# Nanobody mutations against a Helicobacter trogontum DUF5131 protein

The target, a DUF5131 family protein from Helicobacter trogontum (possibly one domain of it): MFNEIPTNVWLGTTIESHRVKDRIELIRDLKANVKWLSCEPLISDLGELDLSGIDWIVAGGESGARARPMQKEWVLKIKKQCKEQNVAFFFKQWGAYGEDGIKRSKKENSAKLDGEIYQEYPQKIHAFILGKLKSRYLNE

The starting binder, a 116-residue nanobody: QVQLQESGGGLVQPGGSLRLSCAASGDDFGIILLGWYRQSPGKQRELVATIIGVSGTDHVYSVKGRFTISRENAKNAWYLQMNSLKPEDTGVYYCHAESIFQSESWGQGTQVTVSS

This is the structural model for those sequences.
Amino acid sequence: MFNEIPTNVWLGTTIESHRVKDRIELIRDLKANVKWLSCEPLISDLGELDLSGIDWIVAGGESGARARPMQKEWVLKIKKQCKEQNVAFFFKQWGAYGEDGIKRSKKENSAKLDGEIYQEYPQKIHAFILGKLKSRYLNE
Amino acid sequence: QVQLQESGGGLVQPGGSLRLSCAASGDDFGIILLGWYRQSPGKQRELVATIIGVSGTDHVYSVKGRFTISRENAKNAWYLQMNSLKPEDTGVYYCHAESIFQSESWGQGTQVTVSS
Repeated sequence: MFNEIPTNVWLGTTIESHRVKDRIELIRDLKANVKWLSCEPLISDLGELDLSGIDWIVAGGESGARARPMQKEWVLKIKKQCKEQNVAFFFKQWGAYGEDGIKRSKKENSAKLDGEIYQEYPQKIHAFILGKLKSRYLNE
Repeated sequence: QVQLQESGGGLVQPGGSLRLSCAASGDDFGIILLGWYRQSPGKQRELVATIIGVSGTDHVYSVKGRFTISRENAKNAWYLQMNSLKPEDTGVYYCHAESIFQSESWGQGTQVTVSS
């Protein structure tokens, strides 16, 4: 039988702007169960992304008194590329500036993108979680 | 960090029903597994029912058909409906949440006693 794969190895890196996009390449070839990008705060258009080796992207706007607004077009471009490259997309929140560009509380600005919630997790997470449930159910 | 508080436990006669509630507060980012466990006298804690929230779709698992788990996102709460209760269902019931970052949260437990 195969040796157990490290079940807890999640590897993420922060991609808040186009200037640090090469971090994707840095983690792409590393060994981990789940590799993911934190595009939070998203502060610029990331342009074209090669998401090979990436399982999950979390995107969201900046919070706090010094928050920078997030443009909807930047988010939609990431979402489209996730769909095209079979990467799970999780839109966390608008932050201090809403979809309409108005500064409000984080709760008021919500996590709706074109009226819908897009908070996906990678499919491999589902199998991992089911395995944990089976282990706990049988752990007497 | 999410905090969990159960309610709805108590004493009930065989054949009766109870609905347990779990209220969550605090930071719930990344919570993908939520559910109910129980610990009966002389036994280990065991899964009763769970919801796996992946890709915006809930996947529900319940060990017994008499027990139904449900979720109310607007109240950040989930529930265990227990019907046709039997004495062997007596125990402490715990609500549970787990994040994708391997962080677990447990309630303090609520006693359910099924007795004549």

Numbering runs sequentially along each chain, without an antibody scheme. Every structure and binding effect described here is calculated, and none is measured.

The target's site combines a helical stretch (including H126, I129, L130, K132, L133, R136 and Y137), strand residues (W10, W36, W56, V58 and F90) and loop residues (including K92, E120 and Y121). The nanobody starts with CDR1 and CDR3 reaching the strands, all three CDRs touching the helical stretch, and its framework against Y137. Each design is built from and compared with the baseline, the best design so far.

## 1. I32->V

I32->V, in CDR1, is predicted to stabilize the complex and becomes the baseline. Both side chains lie against the target's Y121 and I129, so the contacts alone do not explain the gain. Valine keeps the β-branched shape with one carbon fewer, which may fit more comfortably.

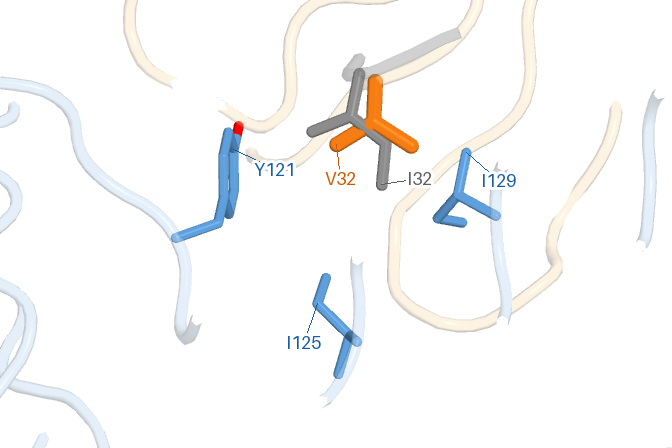
I32->V beside target Y121, I125 and I129, with the old side chain gray, the new one orange and target residues blue. Each close-up shows one of several predicted models, with close polar atoms joined by dashes; the text follows the consensus of the predictions, so the two can differ.

## 2. F101->Y and Q102->W

Together, the CDR3 mutations F101->Y and Q102->W are predicted to destabilize the complex, and the baseline stays. F101 rests against target W10 and W36, while Q102 only grazes F128 and K132. The variant cannot be placed reliably. A hydroxyl among tryptophans or a bulky new indole could be responsible.

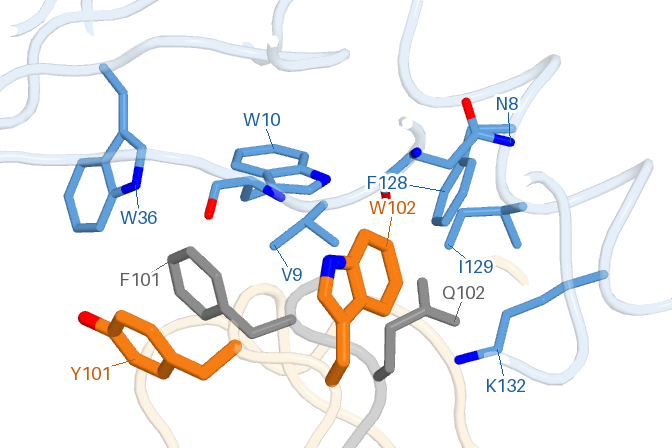
F101->Y and Q102->W near target W10, W36, F128 and K132.

## 3. I100->M

The CDR3 mutation I100->M is predicted to destabilize the complex and is dropped. Isoleucine nestles among target W10, W56, Y121 and I125, whereas the methionine design has no dependable binding geometry. Both residues are hydrophobic, so the longer, more flexible chain may be the difficulty.

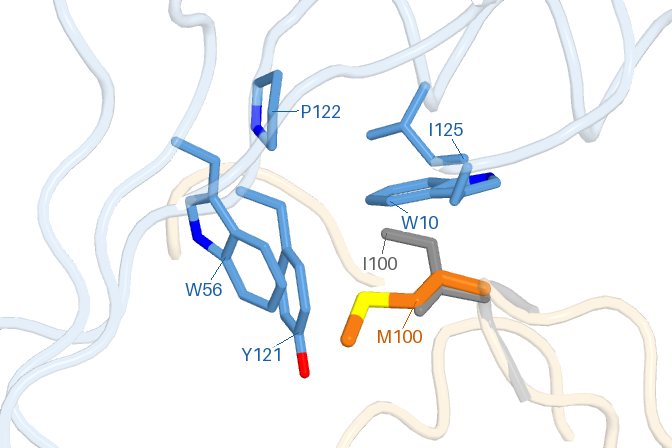
I100->M among target W10, W56, Y121 and I125.

## 4. V54->L

With V54->L in CDR2, the prediction is a more stable complex, and this becomes the baseline. Valine reaches only target H126, but leucine also covers I129 and L130, plausibly burying more hydrophobic surface. Elsewhere, the binder's S55 gains a hydrogen bond to the Y121 backbone. Its T50 and Y61 meet target Y137, while its L33 and T50 leave L133.

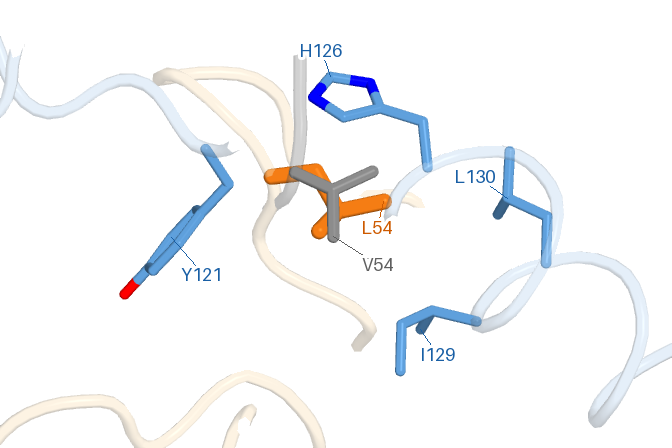
V54->L beside target H126, I129 and L130.

## 5. F29->Y

F29->Y, in CDR1, is predicted to destabilize the complex severely and is discarded. Phenylalanine sits against target W56, V58, F90 and K92, and with tyrosine the binder's position becomes uncertain. The only addition is a hydroxyl, which suggests that this largely nonpolar pocket lacks either room or a hydrogen-bond partner for it.

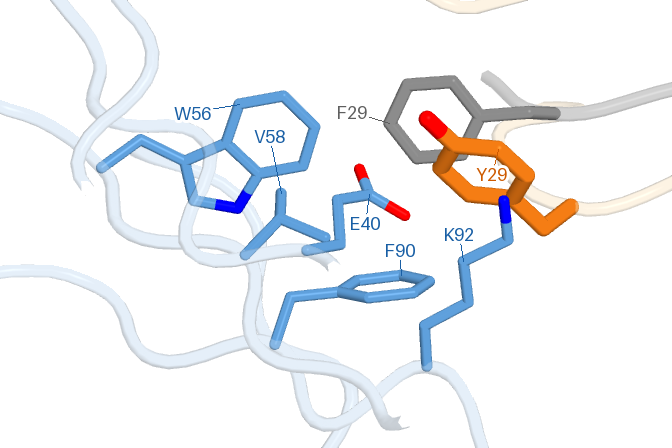
F29->Y with target W56, V58, F90 and K92.

## 6. E98->R

Reversing a CDR3 charge with E98->R is predicted to destabilize the complex, so glutamate stays. E98 forms salt bridges with target K132 and R136. Arginine puts a positive charge beside those same residues, probably turning attraction into repulsion. The binder's T50 also loses contact with Y137.

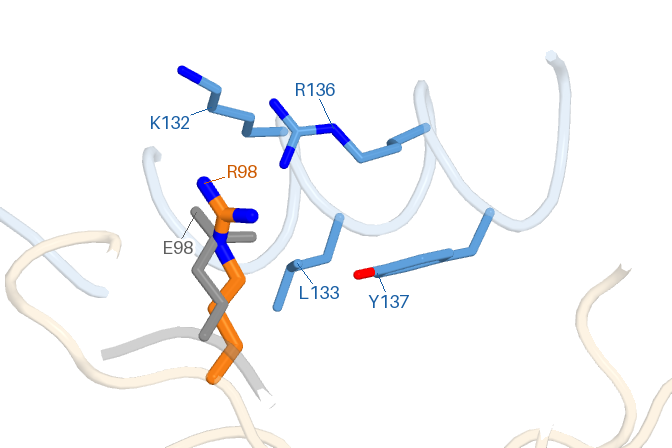
E98->R facing target K132 and R136.

## 7. V32->L

Back in CDR1, V32->L is predicted to destabilize the complex greatly, and valine is retained. V32 touches target Y121 and I129, but no trustworthy arrangement emerges with leucine. Leucine is the same size as the original isoleucine and branches farther from the backbone, so shape seems to matter here.

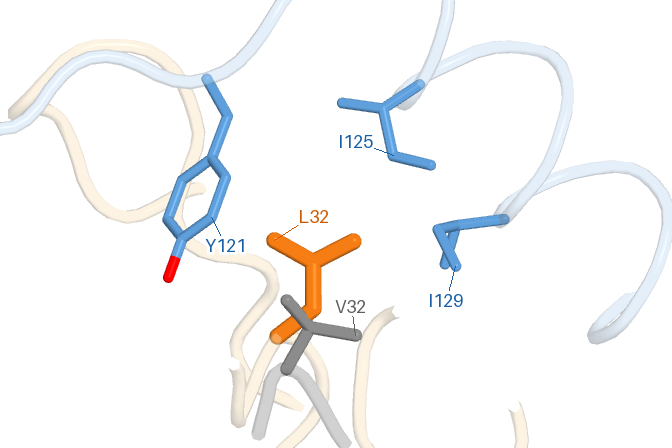
V32->L next to target Y121, I125 and I129.

## 8. S55->N

The CDR2 mutation S55->N leaves predicted stability about the same and is not adopted. Both residues touch target E120 and hydrogen-bond to the Y121 backbone. Asparagine trades serine's hydrogen bond with H126 for a simple contact, and the binder's T50 leaves Y137. Keeping the backbone bond may be why the swap is tolerated.

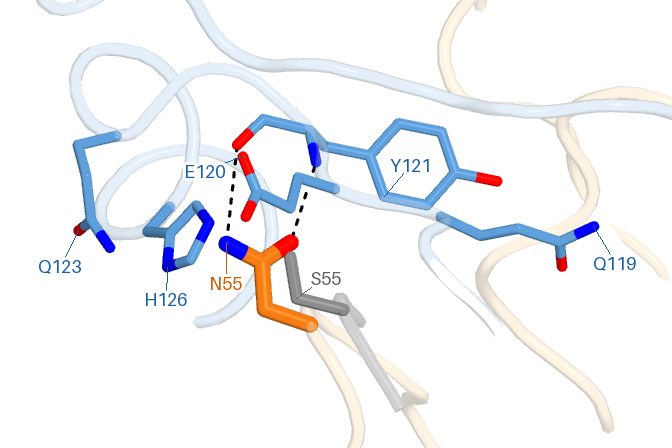
S55->N near target E120, Y121 and H126.

## 9. V32->A

Shrinking the CDR1 side chain with V32->A is predicted to destabilize the complex, and the baseline is unchanged. Alanine holds neither of valine's contacts with target Y121 and I129. CDR2 loosens too: L54 leaves target L130, and S55 loses E120 and its hydrogen bond to H126. Valine appears big enough to fill this space without crowding it.

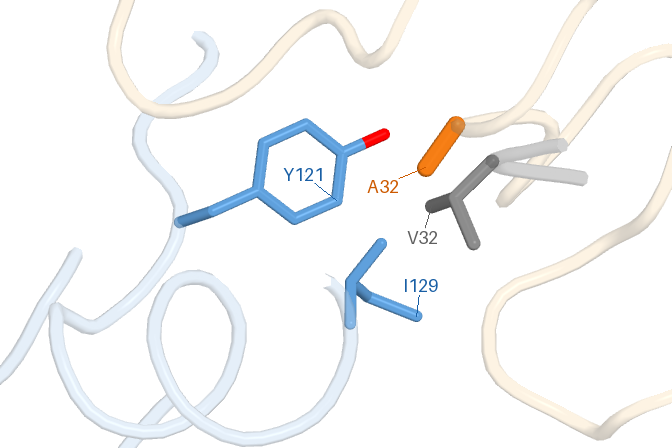
V32->A beside target Y121 and I129.

## 10. L33->I and I100->V

Pairing L33->I in CDR1 with I100->V in CDR3 is predicted to stabilize the complex, and both enter the baseline. I33 keeps leucine's contact with target I129 and adds K132. V100 holds W10 and Y121 but gives up I125, and the binder's S55 leaves E120. Compact β-branched residues may suit both spots, though neither mutation can be credited alone.

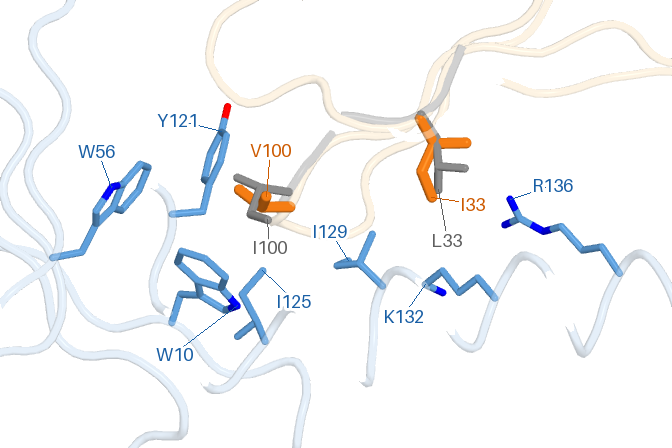
L33->I and I100->V with target W10, Y121, I125, I129 and K132.

## 11. I52->V, H96->E, V100->F and Q102->L

This design combines I52->V in CDR2 with H96->E, V100->F and Q102->L in CDR3. It is predicted to destabilize the complex sharply and is set aside. In the baseline, I52 covers target I129, L130 and L133, H96 brushes R136, V100 meets W10 and Y121, and Q102 touches N8. The variant's placement is unreliable. Crowding by F100 or lost coverage at 52 is plausible, but the causes cannot be separated.

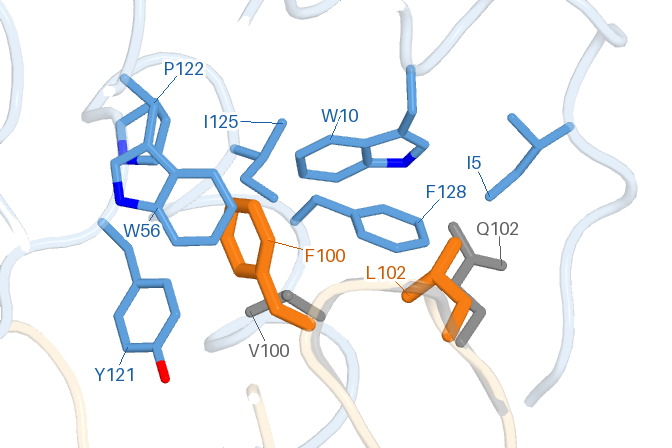
V100->F and Q102->L near target W10, W56, Y121 and F128.

## 12. E98->P

A large predicted destabilization follows E98->P in CDR3, so it is not kept. Proline cannot form glutamate's salt bridges with target K132 and R136, and the model finds no convincing fit. Proline also restricts the backbone and lacks an amide hydrogen, which may distort CDR3 and explain why it fares worse than arginine.

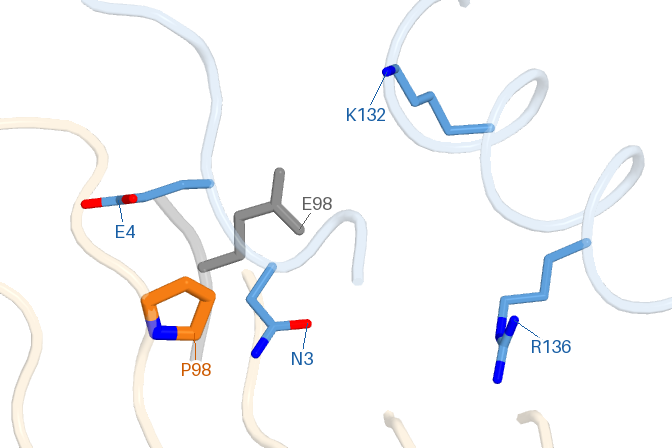
E98->P near target K132 and R136.

## 13. I31->N, G53->Q, H59->L and V100->S

I31->N in CDR1, G53->Q and H59->L in CDR2, and V100->S in CDR3 are jointly predicted to destabilize the complex strongly. None is carried forward. Beforehand, I31 and G53 skim target Y121, H59 touches L130, and V100 lies against W10 and Y121. Afterwards, the binding geometry is uncertain. A polar serine between aromatic rings is one suspect, but it is not tested alone.

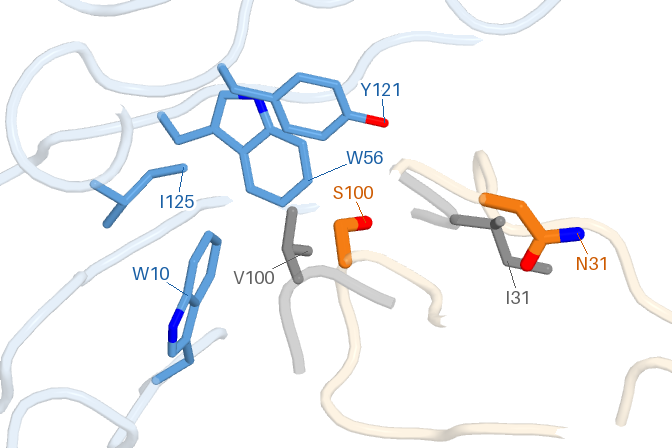
V100->S and I31->N near target W10, W56 and Y121, with the variant laid onto the earlier design's pose.

## 14. G30->S and H59->R

G30->S in CDR1 with H59->R in CDR2 is predicted to destabilize the complex, and both are dropped. Position 30 still grazes target Y121, and 59 still touches L130. The binder even gains a salt bridge from D27 to K92, a backbone hydrogen bond from F29 to Y121, and contact between V100 and W56. The contacts do not account for this result.

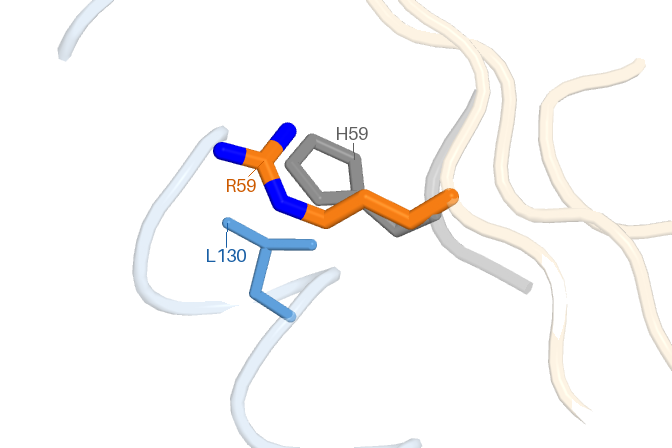
H59->R beside target L130.

## 15. L54->R

The CDR2 mutation L54->R is predicted to destabilize the complex, so leucine remains. Arginine abandons target H126, I129 and L130 for Y121, probably because its charge suits that largely nonpolar patch poorly. The binder's V32, I52 and H59 pick up F128, K132 and L133, respectively. However, V32 loses Y121, I33 loses I129, and I52 loses L130.

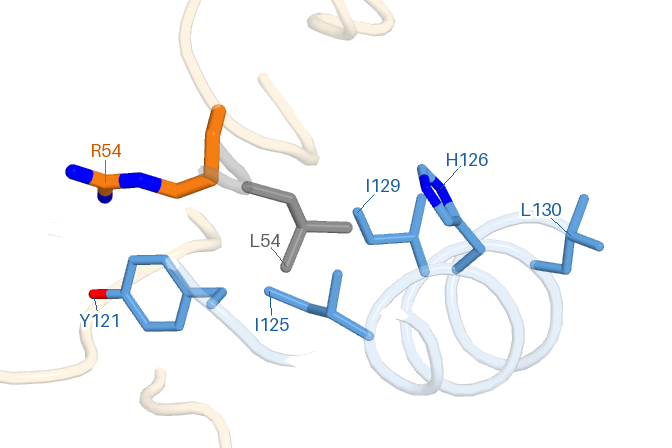
L54->R with target Y121, H126, I129 and L130.

## 16. G53->E, S55->D, D58->S and Q102->G

G53->E, S55->D and D58->S in CDR2, with Q102->G in CDR3, are predicted to stabilize the complex, and all join the baseline. D55 preserves serine's hydrogen bonds to target H126 and the Y121 backbone, and now also lies against E120 and H126. E53, S58 and G102 make no lasting target contact, so G53's light touch on Y121 and Q102's contact with N8 disappear. The binder's L54 gains Y121, while I52 loses L133. A closer fit around 54 and 55 may help, but no mutation is isolated.

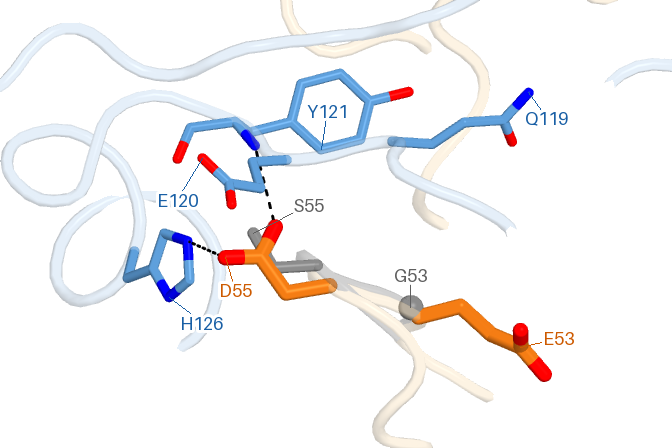
S55->D and G53->E near target E120, Y121 and H126.

## The resulting nanobody

Design 16 is the best overall: QVQLQESGGGLVQPGGSLRLSCAASGDDFGIVILGWYRQSPGKQRELVATIIELDGTSHVYSVKGRFTISRENAKNAWYLQMNSLKPEDTGVYYCHAESVFGSESWGQGTQVTVSS

It carries I32->V, L33->I, G53->E, V54->L, S55->D, D58->S, I100->V and Q102->G. Its complex is predicted to be far more stable than the starting one, and its interface is modelled with confidence.

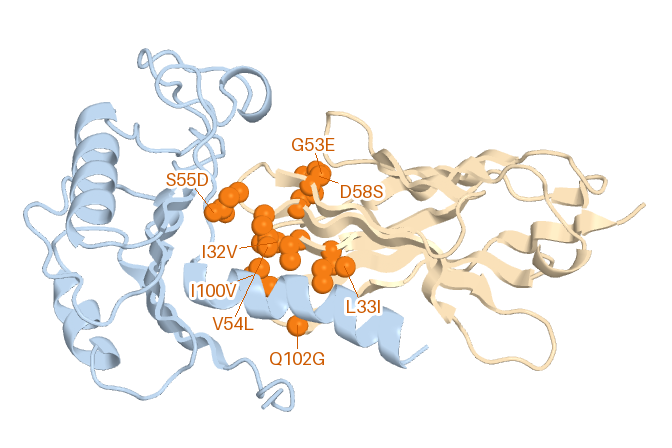
The final complex, with the target pale blue, the binder pale orange and side chains that differ from the start as orange spheres.

## What this target wants

The predictions favor nonpolar aromatic rings against the target's strands. The binder's F29 meets W36, W56, V58, F90 and K92, while F101 meets W10, W36 and W56. Beside them, V100 contacts W10 and Y121.

Along the helical stretch, they favor carefully sized aliphatic residues: valine at 32 against Y121 and I129, and leucine at 54 across Y121, H126, I129 and L130. The binder's I33, I52, H59 and Y61 extend this coverage from I129 to Y137.

The favored polar anchors are glutamate at 98, pairing with target K132 and R136, and a small hydrogen-bonding residue at 55 for the Y121 backbone and H126. Serine and asparagine perform similarly there, while D55, I33 and V100 have support only in combinations.

The predictions argue against tyrosine at 29, leucine or alanine at 32, arginine at 54, arginine or proline at 98, and methionine at 100. Tyrosine at 101 and phenylalanine or serine at 100 also warrant caution, though each is tested only alongside other mutations.